Changing a nanobody against a bacterial single-stranded DNA-binding protein

A tyrosine stood out at this binding site, set among beta strands rich in leucine and methionine, with a helix and a charged loop nearby. The target was the single-stranded DNA-binding protein from Bacteroidota, and the binder was a nanobody (VHH). All structures and outcomes here came from computation, and none was measured in an experiment.

Target sequence: MRGMNRVMLVGNLGKDPEVKILGDGISVARIQLATTEVFRDKDGTAKADTQWHTVIFWRGLAELAGKYLRKGSLVYVEGKMRYRKYEDKEGVMRYVAEVMANHLLMLDKRMSESKVDDSVEELLPF

Starting nanobody: QVQLQESGGGLVQAGGSLRLSCAASGNITSDTPMGWYRQAPGKEREFVAAILSGGITLYADSVKGRFTISRDNAKNTVYLQMNSLKPEDTAVYYCASNFIEYWGQGTQVTVSS

The predicted pose of the binder on its target:
């Protein structure tokens, strides 16, 4: 092993997950996760710094995220940073950082089953 | 496939202690985040405690200072030590991991006044 790439985040979803099913039947989900840290500025005043992270789930985790996560959900995610680039519509190169998650825990004080069609049972043991 | 089996529940008087065990099998390692959840009758399941990679622990406010989550790496087992139990801790306790597909039976904890 020649390196380590691990990201661990605890935070709240800023909006409902975006879920897609790809042409081969594989599910993918994307969330926007807010982490907030309290610090003191140079004047000693307490401040909050909120950072936003794009988190990607695949397959079973994507299905779980889509069924149970909602705006405001408090979660622990763990995965690795992935940097990729693409050319936007104006021909400008854009760089994105994403957390490719392989672990997810729901941390909400109260967990409600989301409304799903009749083919879906409660999947998360909570 | 991941299999989780809770044990160690029972009846205890208020102020007493219990230790719950969650034996894990399948594709779970000592770095896999694990959590405990509970569900009282007529209530939603709620988060209790988690043990994360590197041994970092998280607790619900209602149990901080009373409950301790720990892990035995050699046995693939996560424990919940519950001290100073209160009647409001009465619930079925479930353990969970990443990719949780089911709850198992859970283990009943009943705290009498």

Residues were numbered sequentially along each chain, without an antibody numbering scheme. The tyrosine, target Tyr76, lay against binder Pro33 in the first binding loop (CDR1) and Leu52 in CDR2. CDR3 met the target strand around His103 and Leu104, while the framework followed the chain from target Met106 to Ser112. Each variant was made from, and compared with, the best design so far, called the reference.

The first variant changed Asn98 to Gly in CDR3 and was about as good a predicted binder as the start. The asparagine had hydrogen-bonded to target His103 and the Leu104 backbone. Glycine bonded to Leu104 through its own backbone, and binder Phe99 settled against His103, perhaps compensating, although binder Phe47 lost a backbone bond to target Asp108. The change was not kept.

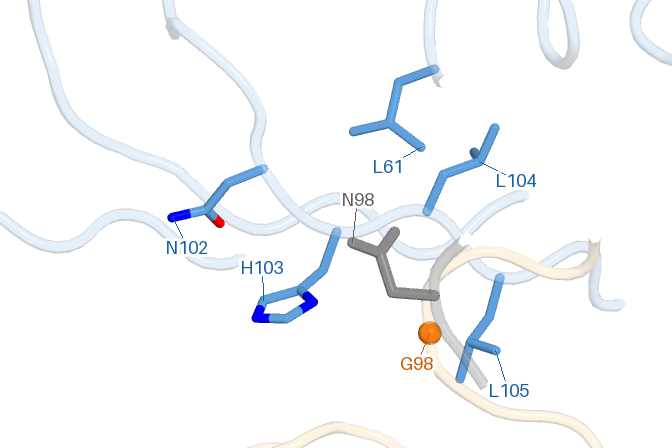
Asn98 to Gly, with the old side chain in gray, the new residue in orange, and target residues including His103 and Leu104 in blue. Throughout, dashed lines are the polar contacts of just the one model drawn; the description keeps to bonds found in a majority of the models.

Changing Asp31 to Trp in CDR1 gave neither a better nor a poorer predicted binder. A salt bridge to target Arg6 disappeared and the new ring found no lasting partner, while binder Trp103 gained contact with target Met111. The salt bridge therefore seemed dispensable, and the start remained the reference.

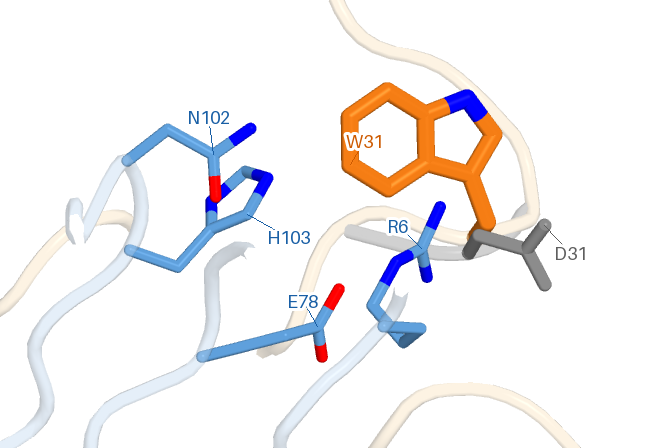
Asp31 to Trp, near target Arg6, Glu78 and His103.

With Phe99 changed to Ala in CDR3, the nanobody was a better predicted binder. The phenylalanine had made no stable contact, whereas alanine rested against target Leu64 and Leu104 and formed a backbone hydrogen bond with Leu104. Binder Ile100 also reached target Met106, although binder Asp31 came close to the similarly charged target Glu78. Removing the ring probably let the loop approach the strand. This variant became the reference.

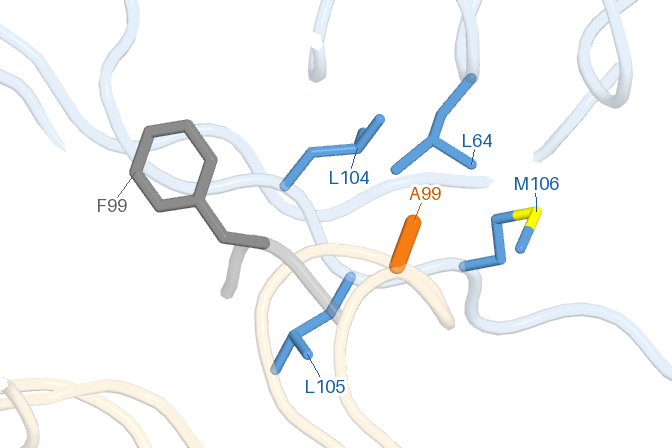
Phe99 to Ala, with the old binder overlaid on the new pose beside target Leu64, Leu104 and Met106.

Next, Asn98 to Gly was combined with Ile100 to Ala, producing a better predicted binder. Gly98 replaced the asparagine's contacts at target Leu61, His103 and Leu104 with a bond between its backbone and that of Leu104. Ala100 gave up the isoleucine's packing against target Tyr68 and Met106 and only grazed Leu61. Binder Ala99 also lost its backbone bond and its Leu64 contact, so the contacts did not explain the gain. Both changes joined Ala99 in the reference.

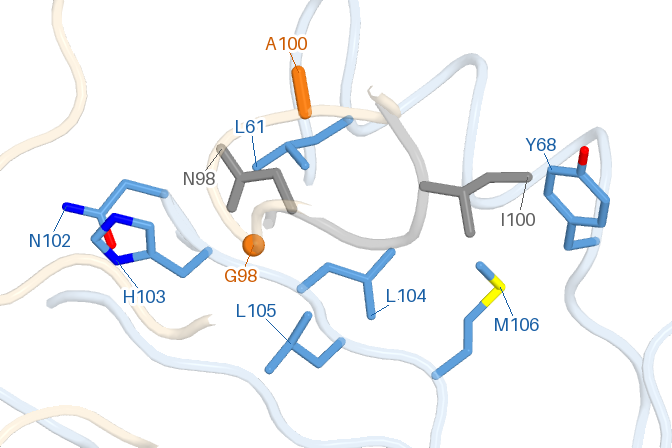
Asn98 to Gly and Ile100 to Ala, with target Leu61, Tyr68 and the strand around Leu104.

Leu52 to Pro in CDR2, together with Glu101 to Arg in CDR3, made a much poorer predicted binder. Proline still lay against target Tyr76, and arginine reached target Gly60 where glutamate had lacked a steady partner. A constrained backbone or the reversed charge could have been responsible.

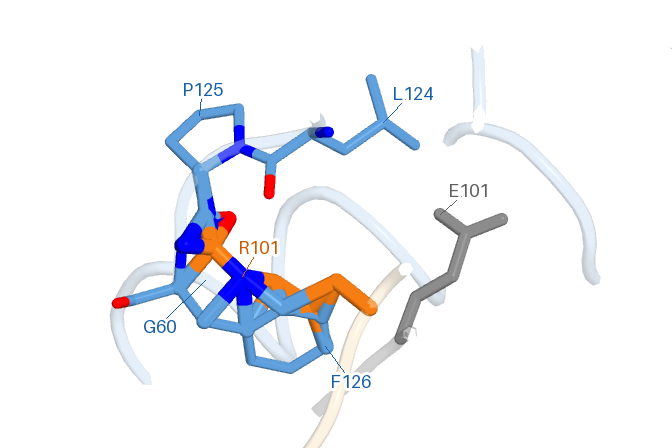
Glu101 to Arg, with the old binder overlaid on the new pose near target Gly60 and Phe126.

The variant carrying Thr32 to Asp and Pro33 to Leu in CDR1 was a far poorer predicted binder. Thr32 had only brushed target His103, but Pro33 had nestled among Tyr76, His103 and Leu105. The altered nanobody could not be placed reliably on the target. Losing the proline's fit was a plausible cause, though the added charge could not be excluded.

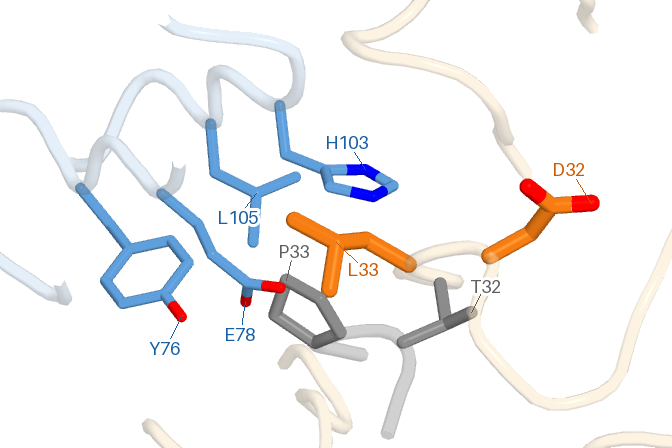
Thr32 to Asp and Pro33 to Leu, beside target Tyr76, His103 and Leu105.

Changing Gly98 to Trp left a much poorer predicted binder. In place of glycine's backbone bond to target Leu104, the ring pressed against Leu61, Asn102 and His103. The nanobody shifted, and its framework lost contacts from Tyr37 to target Met111 and from Glu44 to target Ser112. Making room for the ring apparently disturbed distant parts of the interface.

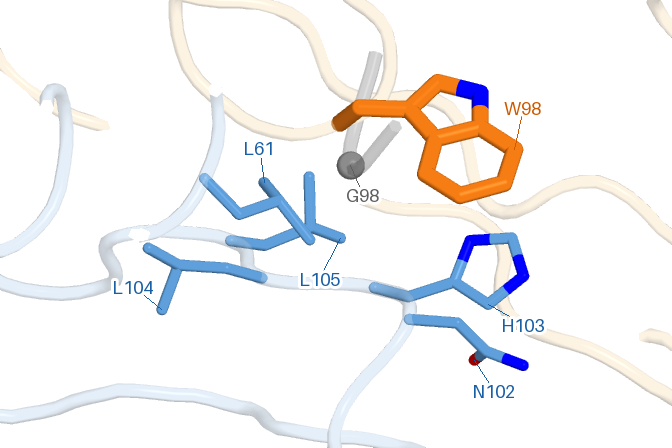
Gly98 to Trp, among target Leu61, Asn102, His103 and Leu104.

Leu58 to Ile in CDR2 and Ser97 to Thr in CDR3 together yielded a poorer predicted binder. Leucine had packed against target Leu107, whereas isoleucine only skimmed it and Val10. Threonine kept serine's faint contact with target Leu104 and Leu105. Both new side chains branched close to the backbone, which may have fitted less well despite contacts gained elsewhere.

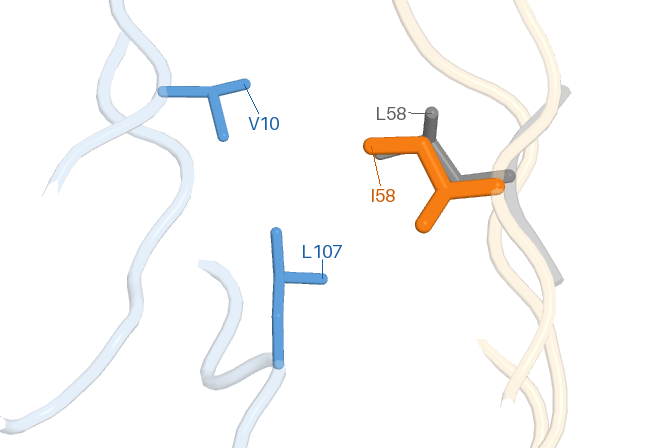
Leu58 to Ile, next to target Val10 and Leu107.

When Ala50 was changed to Val in CDR2, the result was a far poorer predicted binder. Alanine had lightly touched target Leu105, and with valine no dependable pose emerged. The position probably had little room, showing that a light contact need not mean a cavity waiting to be filled.

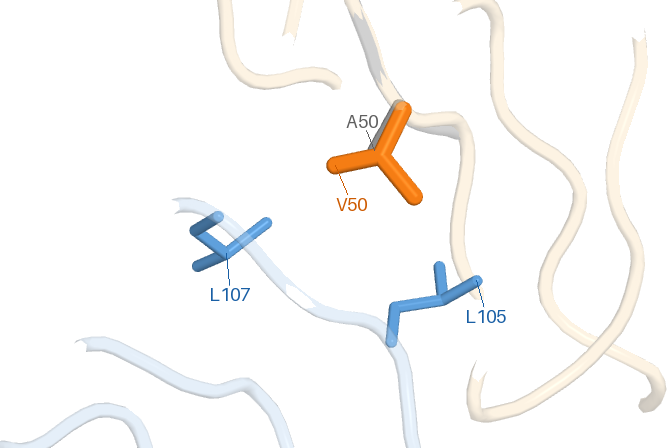
Ala50 to Val, with the variant overlaid on the earlier pose beside target Leu105 and Leu107.

Pairing Met34 to Leu in CDR1 with Ser97 to Ile gave a much poorer predicted binder. Position 34 still grazed target Leu105, but Ile97 lost serine's slight hold on the strand. The backbone bond to target Leu104 passed from binder Gly98 to Ala99, suggesting that CDR3 had been displaced.

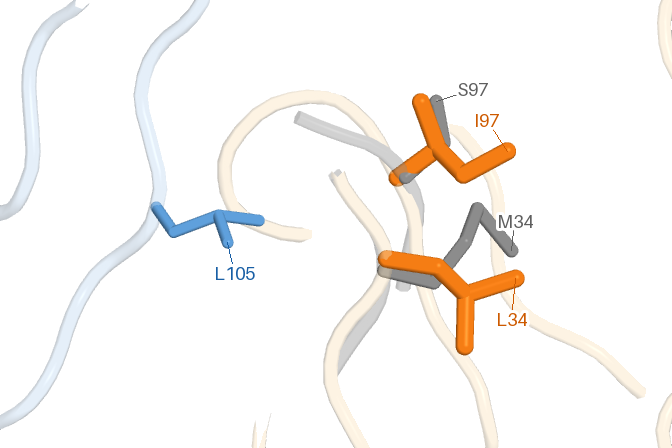
Met34 to Leu and Ser97 to Ile, near target Leu105.

Ser97 to Asp with Ala100 to Gly was a far poorer predicted binder than the reference. Asp97 stayed loosely beside target Leu104 and Leu105, and Gly100 brushed Leu64 and Leu104 instead of Leu61. Framework hydrogen bonds to target Asp108 and Ser112 disappeared. A charge beside leucines, a more flexible loop, or both may have been costly.

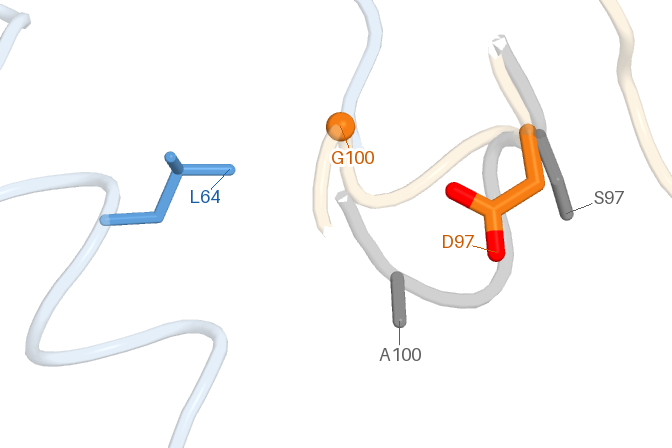
Ser97 to Asp and Ala100 to Gly, with the old binder overlaid on the new pose near target Leu64.

Changing Asp31 to Gln and Gly98 to Leu resulted in a much poorer predicted binder. The old residues had supplied the salt bridge to target Arg6 and the backbone bond to Leu104, and the new complex was too uncertain to read. Since position 31 had earlier tolerated tryptophan, leucine was the likelier cause, though it was not tested alone.

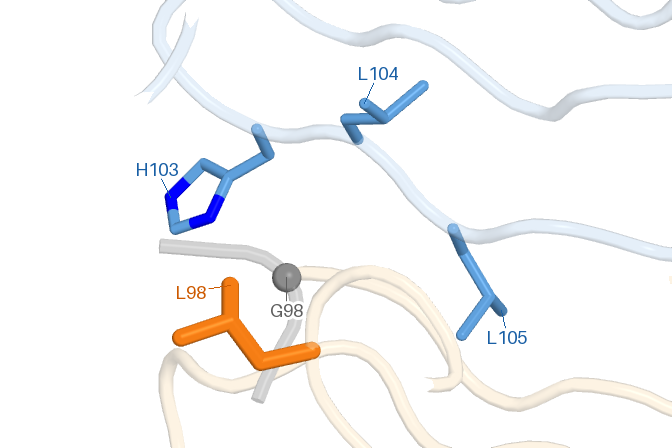
Gly98 to Leu, beside target His103, Leu104 and Leu105.

The single change of Gly98 to Ala made a poorer predicted binder. Alanine retained the backbone bond to target Leu104 and added packing against His103 and Leu105, so the contacts offered no explanation. The loop may have come to favor a shape easiest for glycine, even though asparagine had served equally well in the starting loop.

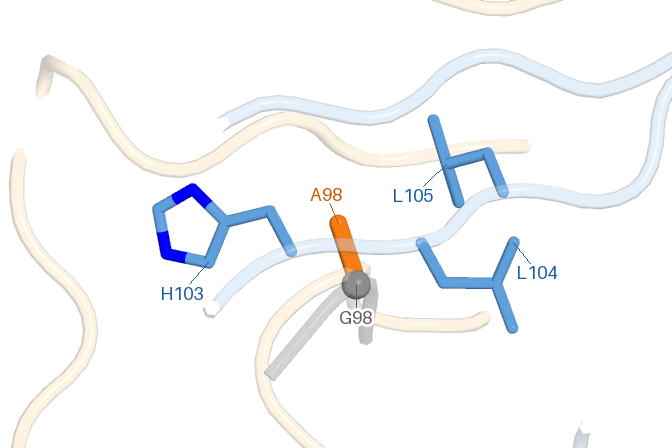
Gly98 to Ala, against target His103, Leu104 and Leu105.

On its own, Leu52 to Pro gave a poorer predicted binder. Contact with target Tyr76 persisted, pointing to proline's restricted backbone as a possible cause. The loss was smaller than when Glu101 to Arg had accompanied it, implying that the arginine had done additional harm.

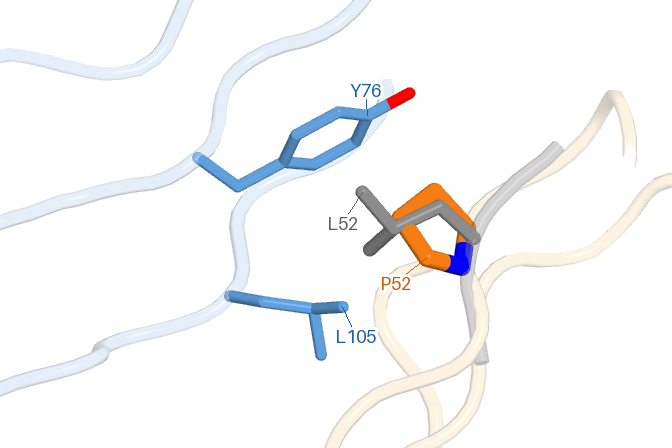
Leu52 to Pro, with target Tyr76 and Leu105.

With Pro33 changed to Trp and CDR2 Ser53 to Ile, the nanobody became a far poorer predicted binder. Proline had fitted against target Tyr76, His103 and Leu105, and serine had hydrogen-bonded to Arg6 and Glu78. No trustworthy pose remained. Tryptophan may have been too large, and isoleucine had no hydroxyl to offer those charged partners.

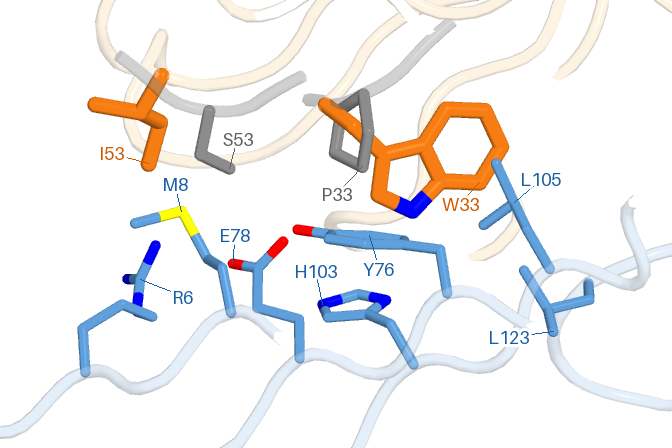
Pro33 to Trp and Ser53 to Ile, amid target Arg6, Tyr76, Glu78, His103 and Leu105.

Met34 to Trp plus Ala99 to Leu produced a poorer predicted binder. Trp34, like methionine, only brushed target Leu105. Leu99 packed against target His103, which alanine had touched lightly, and binder Ala100 gained contact with target Leu64. The extra bulk may have strained the nanobody, but the contacts showed no clear cause.

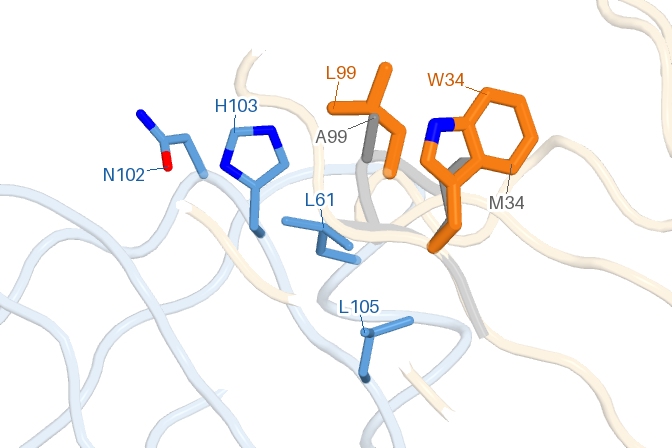
Met34 to Trp and Ala99 to Leu, near target Leu61, His103 and Leu105.

Leu52 to Val together with Ala100 to Tyr gave a better predicted binder. Valine preserved the packing against target Tyr76, and tyrosine, like alanine, only grazed target Leu61. These similar contacts did not account for the improvement, and neither change could be credited alone. Both were kept.

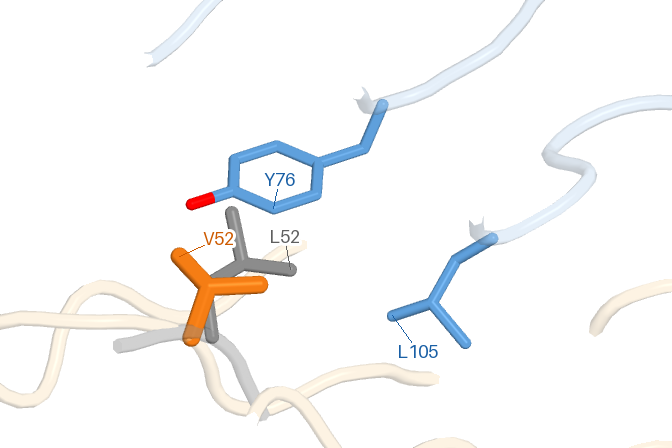
Leu52 to Val, beside target Tyr76 and Leu105.

That variant was the best overall and a far better predicted binder than the start, with a confidently modelled interface. It carried Leu52 to Val, Asn98 to Gly, Phe99 to Ala and Ile100 to Tyr.

Final nanobody: QVQLQESGGGLVQAGGSLRLSCAASGNITSDTPMGWYRQAPGKEREFVAAIVSGGITLYADSVKGRFTISRDNAKNTVYLQMNSLKPEDTAVYYCASGAYEYWGQGTQVTVSS

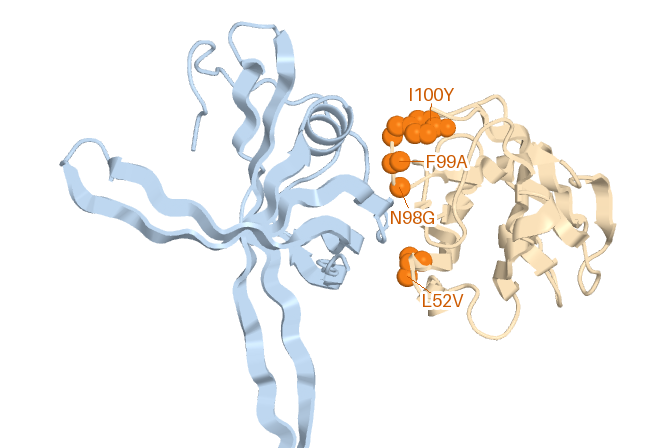
The final complex, with the target in pale blue, the binder in pale orange and the side chains that differ from the start as orange spheres.

Overall, the predictions favored compact, nonpolar binder residues against the target's strands: Pro33 and Val52 on Tyr76, Leu58 on Tyr76 and Leu107, and a small Ala50. In CDR3 they favored Ser97, Gly98 and Ala99, with the glycine backbone bonded to target Leu104, while position 100 could accommodate tyrosine.

Polar contacts surrounded this center. Binder Ser53 bonded to target Glu78, binder Glu101 paired with target Lys67 and bonded to Tyr68, and the apparently replaceable binder Asp31 paired with target Arg6. Framework Tyr37, Glu44, Glu46 and Phe47 held the target from Met106 to Ser112. The predictions disfavored valine at binder position 50, proline at 52, and alanine or tryptophan in place of Gly98. Less certainly, because those changes came in pairs, they also disfavored larger residues at 33 and 97 and a positive charge at 101.